User: What chemical problem does this site on the Ner winged helix-turn-helix DNA-binding domain-containing protein pose for an antibody Fv?

Target: MGMIWTKPKIKCALEERGMTLTGLADLNGINPSVMRNVWTRGSRGAEKALAEFLDVKPAELFPDRYPIRKSRLLSKENEALIERAKAQRAADNGCAA

Starting Fv: VH: EVQLVQSGPELKKPGASVKVSCKASGYTRTLGALNWVRQAPGQGLEWMGWIYRQPGPRTYADDFKGRFVFSLDTSVSTAYLQISSLKAEDTAVYYCERNTAPDNWGQGTLVTVSS VL: DIQVTQSPSSLSASVGDRVTITCITSTDSKNRINWYQQKPGKVPKLLISGASSLQPGVPSRFSGSGSGTDFTLTISSLQPEDVATYYCLQRVFSGSTFGQGTKVEIK

Computed backbone of the complex, before any changes:
Amino acid sequence: MGMIWTKPKIKCALEERGMTLTGLADLNGINPSVMRNVWTRGSRGAEKALAEFLDVKPAELFPDRYPIRKSRLLSKENEALIERAKAQRAADNGCAA
Amino acid sequence: EVQLVQSGPELKKPGASVKVSCKASGYTRTLGALNWVRQAPGQGLEWMGWIYRQPGPRTYADDFKGRFVFSLDTSVSTAYLQISSLKAEDTAVYYCERNTAPDNWGQGTLVTVSS
Amino acid sequence: DIQVTQSPSSLSASVGDRVTITCITSTDSKNRINWYQQKPGKVPKLLISGASSLQPGVPSRFSGSGSGTDFTLTISSLQPEDVATYYCLQRVFSGSTFGQGTKVEIK
């Protein structure tokens, strides 16, 4: 029996580490409502943030959402989200603060 | 089974710097959230802060903002604690701890600062 | 910053005694309290997470209770191998805080 990540198990794992969905969203520059809706509305950024924090792959947390489907309407939206995240990180890394 | 192995003891003079390493051995994809904890001789545990991503956010407890810097090198599954401008009061055992279930502690690194 | 006050700072009890250690936090912890045991010369070991969840391999004489800001670690029947310092920790994403520790000795 490998680890089967359910919503309750993911939330429990966050809580054991002193983390909340809202807190994780804030640390990663993710809209809190996007993070809160991760269970019902796929979000590659929110899914990646959760996986990174828990030290697992996104496909382990959300097996029905991976691999990413090709040539779908969601695929174009996902590509736009990826490009926005890259632009945001580049802007953040370019700040002298 | 993942084990955290820390670098050996350090003897330093005031004003020097030290870099303590914490290497995860065994199976892991990243280090996950990693905490640093200090214990001065004969004293209690002090939570110093944590880091889970490089580059990315990290949190330092108030008493550890400034001279203490956390970093990660995920390519070698290693976390680092760097302390600059060492003071005698920095003499302590420094632990790394993975915030996973079950928890996992390094063996500790004694840093001694004396003139 | 969150403050965590642990009491007593030390205690001495006989084998078989019931031992109670308290942990009071400055803010509602939402039960994010861990209890650790540190035996002399050893690294800390997690006993209880989430205020009351006993970790695998920890003897059943250890229990945790409480809610809000008041939490308790109980050893129902103290054993010689329980000589250690015990710490509570409130673990929160914005920062965590250990209590000052409670040294437990056998008379």

Expert: The Fv must cover a greasy patch, target M19, L24, L27 and F53, while satisfying the charges around it, including R17, E52, D55 and K57. All structures and outcomes here are computed, not measured. Numbering runs sequentially along each chain, and binder residues are always marked heavy or light. The best design so far is the reference.

User: Heavy T100 in CDR-H3 grazes target R17. Does heavy T100D tighten or loosen the modelled complex?

Expert: It loosens it, leaving no reliable placement. Aspartate might pair with R17, but target D55 is also nearby and may repel it.

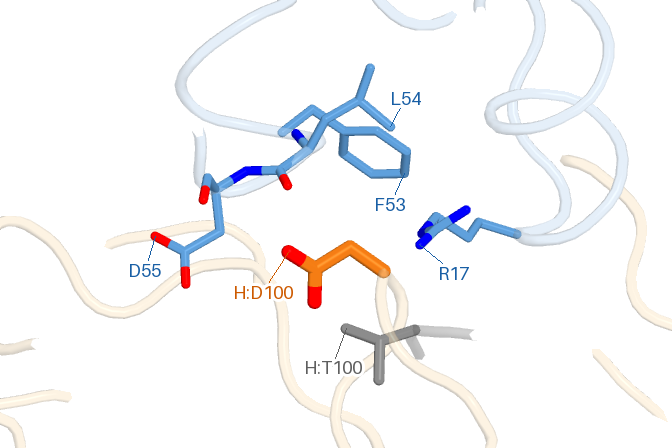
Heavy T100D near target R17 and D55, with the old side chain gray, the new one orange and target residues blue. Only one of the repeated predictions is pictured each time, with dashes for its possible hydrogen bonds; a bond that most other predictions lack is treated as absent in the text.

User: Heavy L31 brushes target D55, heavy Y52 contacts L24 and F53 and hydrogen-bonds to N28, and light R32 skims E15, G18 and T20. What would you expect from heavy L31K/heavy Y52W/light R32Y?

Expert: Expect weaker binding, with an uncertain pose. Tryptophan lacks tyrosine's hydroxyl and may crowd the patch, but any of the substitutions could be responsible.

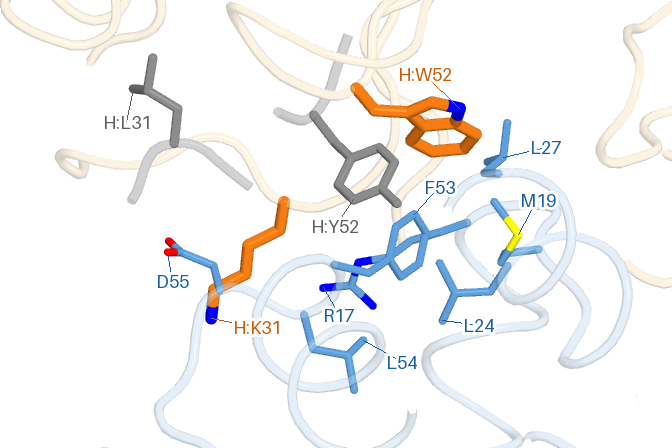
Heavy Y52W and L31K near target L24, F53 and D55.

User: Heavy R29 lies against target V56 and K57 and pairs with E60, heavy R98 pairs with D55, and heavy A101 grazes E16 and R17. How does heavy R29M/R98L/A101P rank?

Expert: The reference is predicted to bind more strongly, and the variant has no dependable pose. Removing the arginines' salt bridges may hurt, as may proline's constraint on CDR-H3.

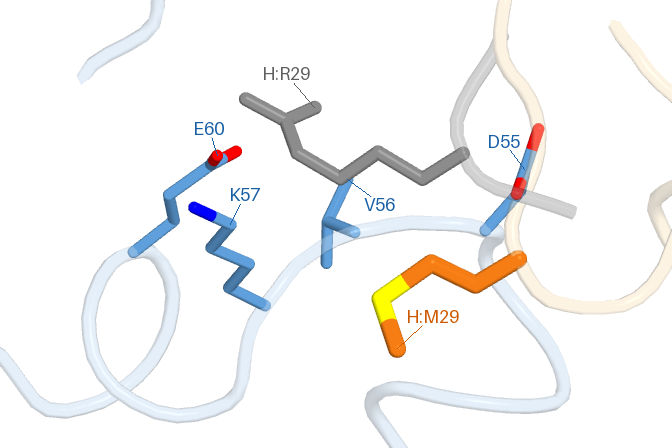
Heavy R29M, overlaid on the reference pose, near target V56, K57 and E60.

User: Heavy R53 in CDR-H2 hydrogen-bonds to target N28 and forms a salt bridge with E52. Would heavy R53K improve our hit?

Expert: No, it is predicted to be a lateral change. Lysine keeps both interactions, which probably explains the tie, although some CDR-H1 bonds to target D55 and E60 drop out.

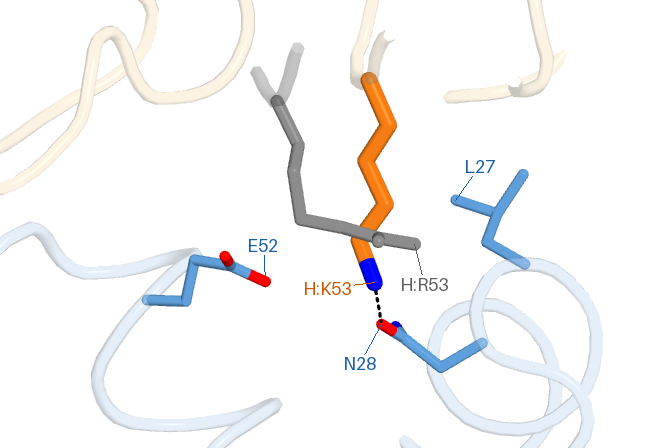
Heavy R53K beside target N28 and E52.

User: Heavy Y52 sits on the greasy patch, heavy N99 holds target R17, and light V92 brushes G18. Does heavy Y52K/heavy N99Y/light V92I tighten or loosen the complex?

Expert: The modelled complex loosens and its arrangement becomes unclear. Burying lysine against target L24 and F53 could be costly, though that substitution is not isolated.

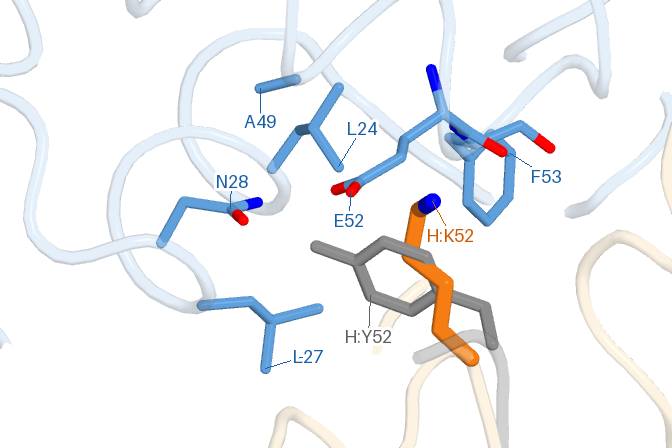
Heavy Y52K, overlaid on the reference pose, near target L24, N28 and F53.

User: What would you expect from heavy R53A, at the arginine that reaches target N28 and E52?

Expert: Weaker binding is likely, and no convincing pose emerges. Since lysine is tolerated and alanine is not, the position seems to need a long, positive hydrogen-bond donor.

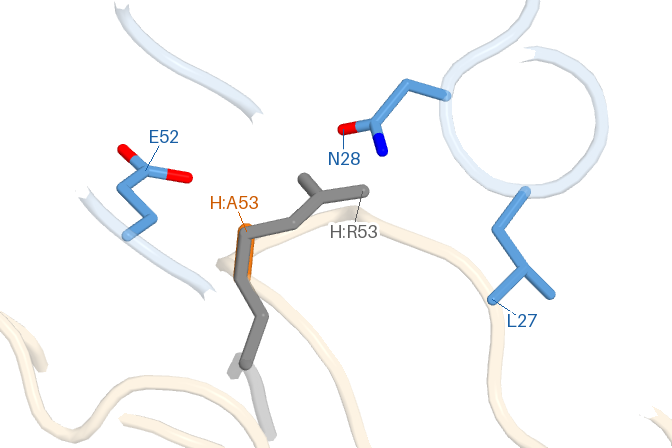
Heavy R53A near target L27, N28 and E52.

User: Heavy R29 in CDR-H1 pairs with target E60 but sits close to the like charge of K57. How does heavy R29Y rank?

Expert: The variant appears stronger in the prediction and becomes the reference. Tyrosine lies across target A51, E52, D55, V56, K57 and P58, and makes a backbone hydrogen bond to D55. Broader contact and relief of repulsion plausibly outweigh the lost salt bridge and the hydrogen bonds that heavy T28 and T30 give up.

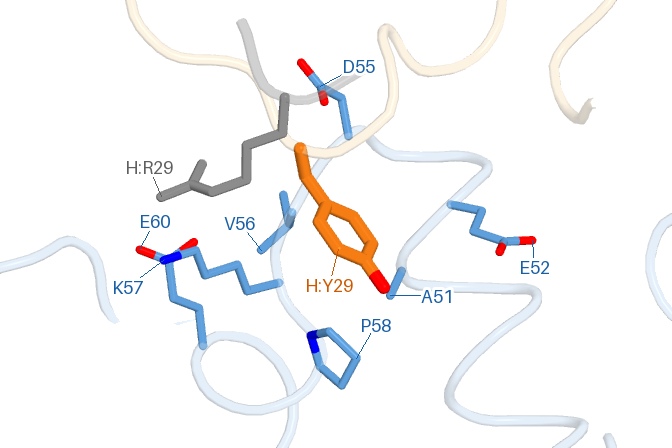
Heavy R29Y among target A51, E52, D55, V56, K57, P58 and E60.

User: Heavy Q54 makes no lasting contact with the target. Would heavy Q54N improve our hit?

Expert: No, the prediction is about level, so the reference stays. Asparagine also stays clear of the target, so the shorter amide probably matters little.

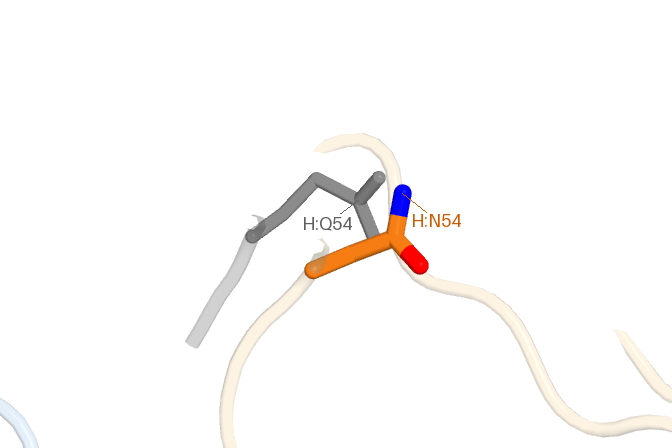
Heavy Q54N, with no target residue close enough to draw.

User: Heavy T28 rests on target D55, heavy R53 bonds to N28 and E52, and light F93 covers G18, M19 and G23. Does heavy T28I/heavy R53S/light F93L tighten or loosen the complex?

Expert: It loosens the modelled complex greatly, with no trustworthy pose. Serine may fall short as alanine does, and leucine offers less surface than phenylalanine, but their effects cannot be separated.

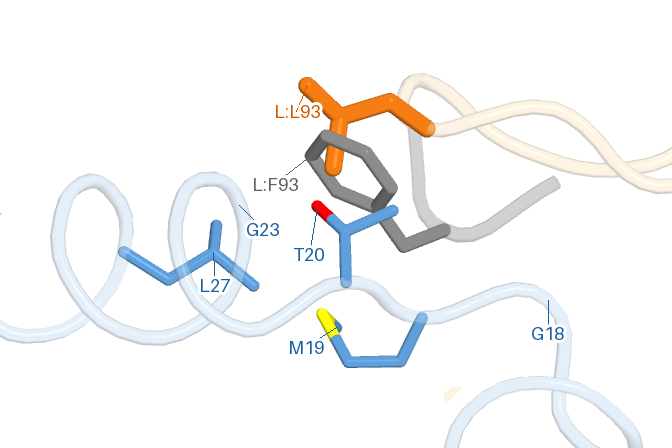
Light F93L, overlaid on the reference pose, near target G18, M19 and G23.

User: Heavy D103 in CDR-H3 has no steady contact with the target. What would you expect from heavy D103Y?

Expert: Expect stronger binding, probably, so this is carried forward alongside heavy R29Y. Tyrosine hydrogen-bonds to target R17, and heavy N99 and T100 gain bonds to that residue too. Its longer reach likely helps, and removing a negative charge near target E16 may contribute.

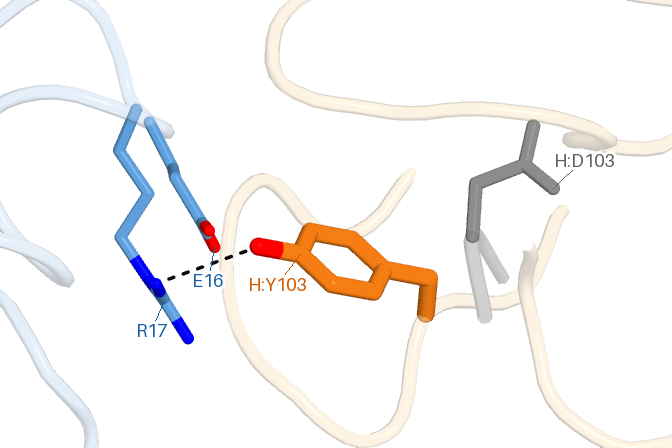
Heavy D103Y beside target E16 and R17.

User: Heavy Y29 spans the surface around target V56, heavy R53 engages N28 and E52, and light R32 grazes E15, G18 and T20. How does heavy Y29L/heavy R53Y/light R32K rank?

Expert: The reference is predicted to bind far more strongly, and the variant cannot be placed reliably. Losing both the broad ring at heavy 29 and the charge at heavy 53 may explain it, though the individual shares are unknown.

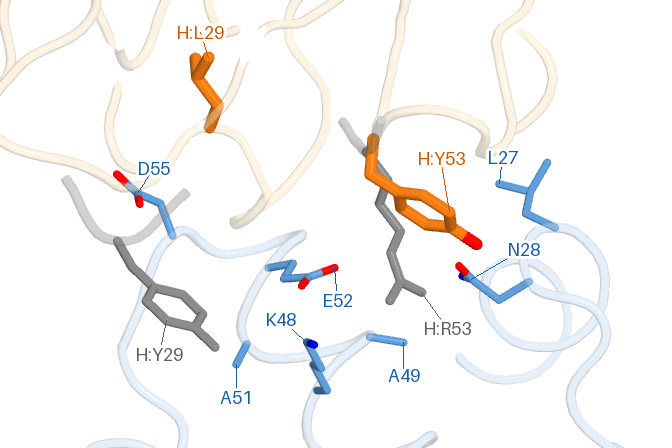
Heavy Y29L and R53Y, overlaid on the reference pose, near target N28, E52 and D55.

User: Heavy Y52 contacts target L24, E52 and F53 and hydrogen-bonds to N28. Would heavy Y52N improve our hit?

Expert: No, it is a large predicted setback, without a settled pose. Asparagine can hydrogen-bond, but is probably too short and polar to replace the ring. With the tryptophan and lysine variants, this suggests a need for tyrosine's particular shape and chemistry.

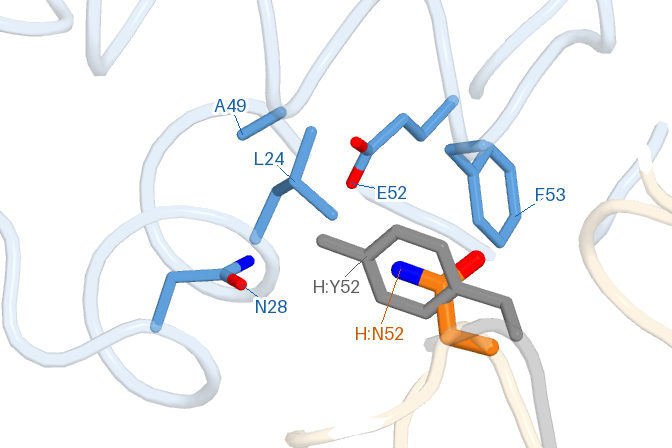
Heavy Y52N, overlaid on the reference pose, near target L24, N28 and F53.

User: Heavy G32 lightly touches target E52, F53 and D55. Does heavy G32E tighten or loosen the complex?

Expert: The modelled complex loosens sharply and has no clear pose. Glutamate likely adds bulk where room is scarce and negative charge between acidic target residues.

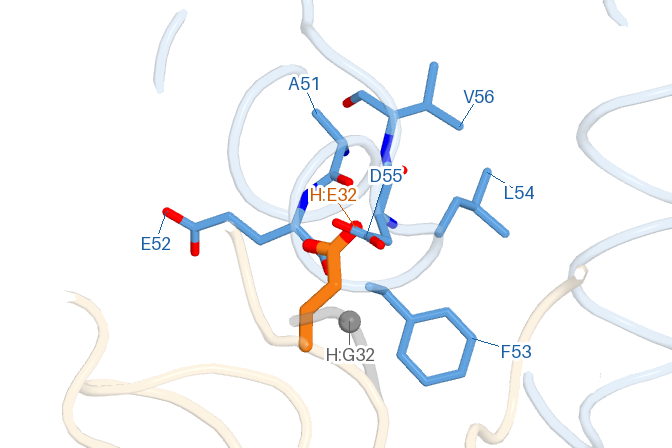
Heavy G32E, overlaid on the reference pose, near target E52, F53 and D55.

User: Light V92 in CDR-L3 just brushes target G18. What would you expect from light V92A?

Expert: Expect weaker binding. Alanine brushes G18 too, so local contacts do not explain it. Elsewhere some contacts form and others go, including the salt bridge from heavy R53 to target E52.

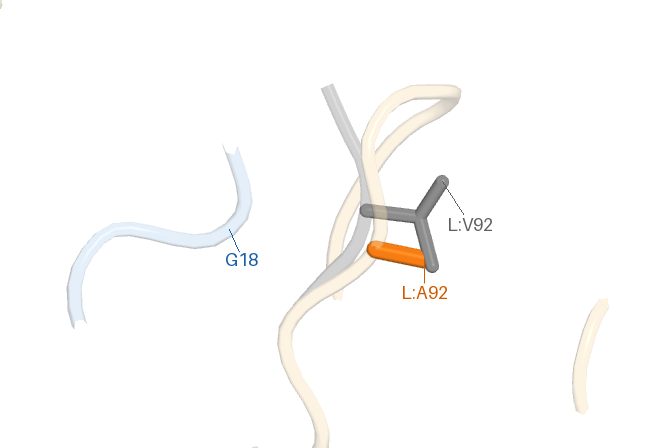
Light V92A beside target G18.

User: Heavy T28 rests on target D55, heavy T30 touches E52 and makes a backbone bond to D55, and light V92 grazes G18. How does heavy T28I/heavy T30S/light V92G rank?

Expert: The variant is predicted to be stronger and becomes the reference. Isoleucine lies against target D55 and K57, with a backbone hydrogen bond to D55. Serine keeps threonine's contacts and adds a bond to the target E52 backbone, while glycine still only grazes G18. A better-seated CDR-H1 is plausible, but no single substitution can take the credit.

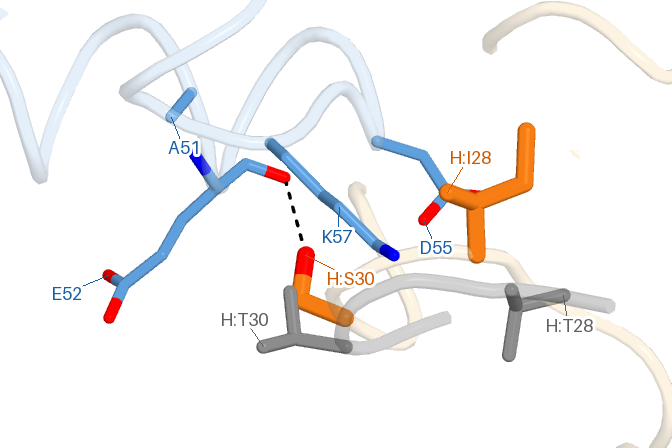
Heavy T30S and T28I near target E52, D55 and K57.

User: Which design is best overall?

Expert: This one, carrying heavy T28I/R29Y/T30S/D103Y and light V92G. It is predicted to bind far better than the start, with moderate confidence in its interface.

Final Fv: VH: EVQLVQSGPELKKPGASVKVSCKASGYIYSLGALNWVRQAPGQGLEWMGWIYRQPGPRTYADDFKGRFVFSLDTSVSTAYLQISSLKAEDTAVYYCERNTAPYNWGQGTLVTVSS VL: DIQVTQSPSSLSASVGDRVTITCITSTDSKNRINWYQQKPGKVPKLLISGASSLQPGVPSRFSGSGSGTDFTLTISSLQPEDVATYYCLQRGFSGSTFGQGTKVEIK

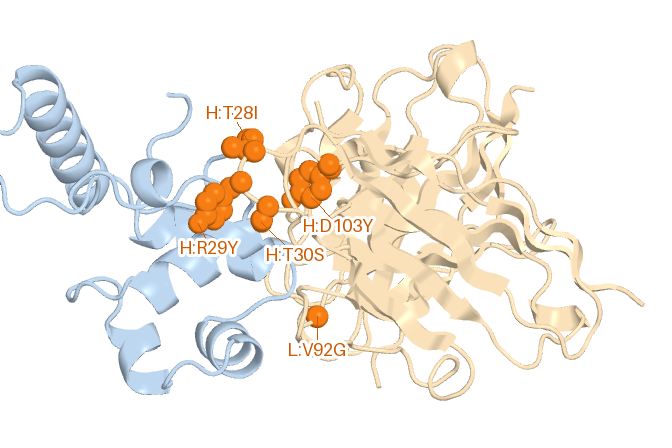
The final complex, with the target pale blue, the binder pale orange and side chains that differ from the start as orange spheres.

User: What does this target want from a binder?

Expert: The predictions favor aromatic cover for the greasy patch from heavy W50, heavy Y52 and light F93, though only heavy Y52 is tested alone. They favor tyrosine at heavy 29, spread beside target V56 and K57, with heavy 28 to 30 making backbone bonds to D55. Target R17 suits neutral hydrogen-bonding partners at heavy 99, 100 and 103, notably tyrosine at 103.

Heavy R98 retains its salt bridge to target D55. Heavy 53 favors arginine or lysine, although the final model keeps its bond to target N28 without the E52 salt bridge. The predictions argue against acidic side chains at heavy 32 or 100, shortening heavy 53, and giving up the tyrosine at heavy 52.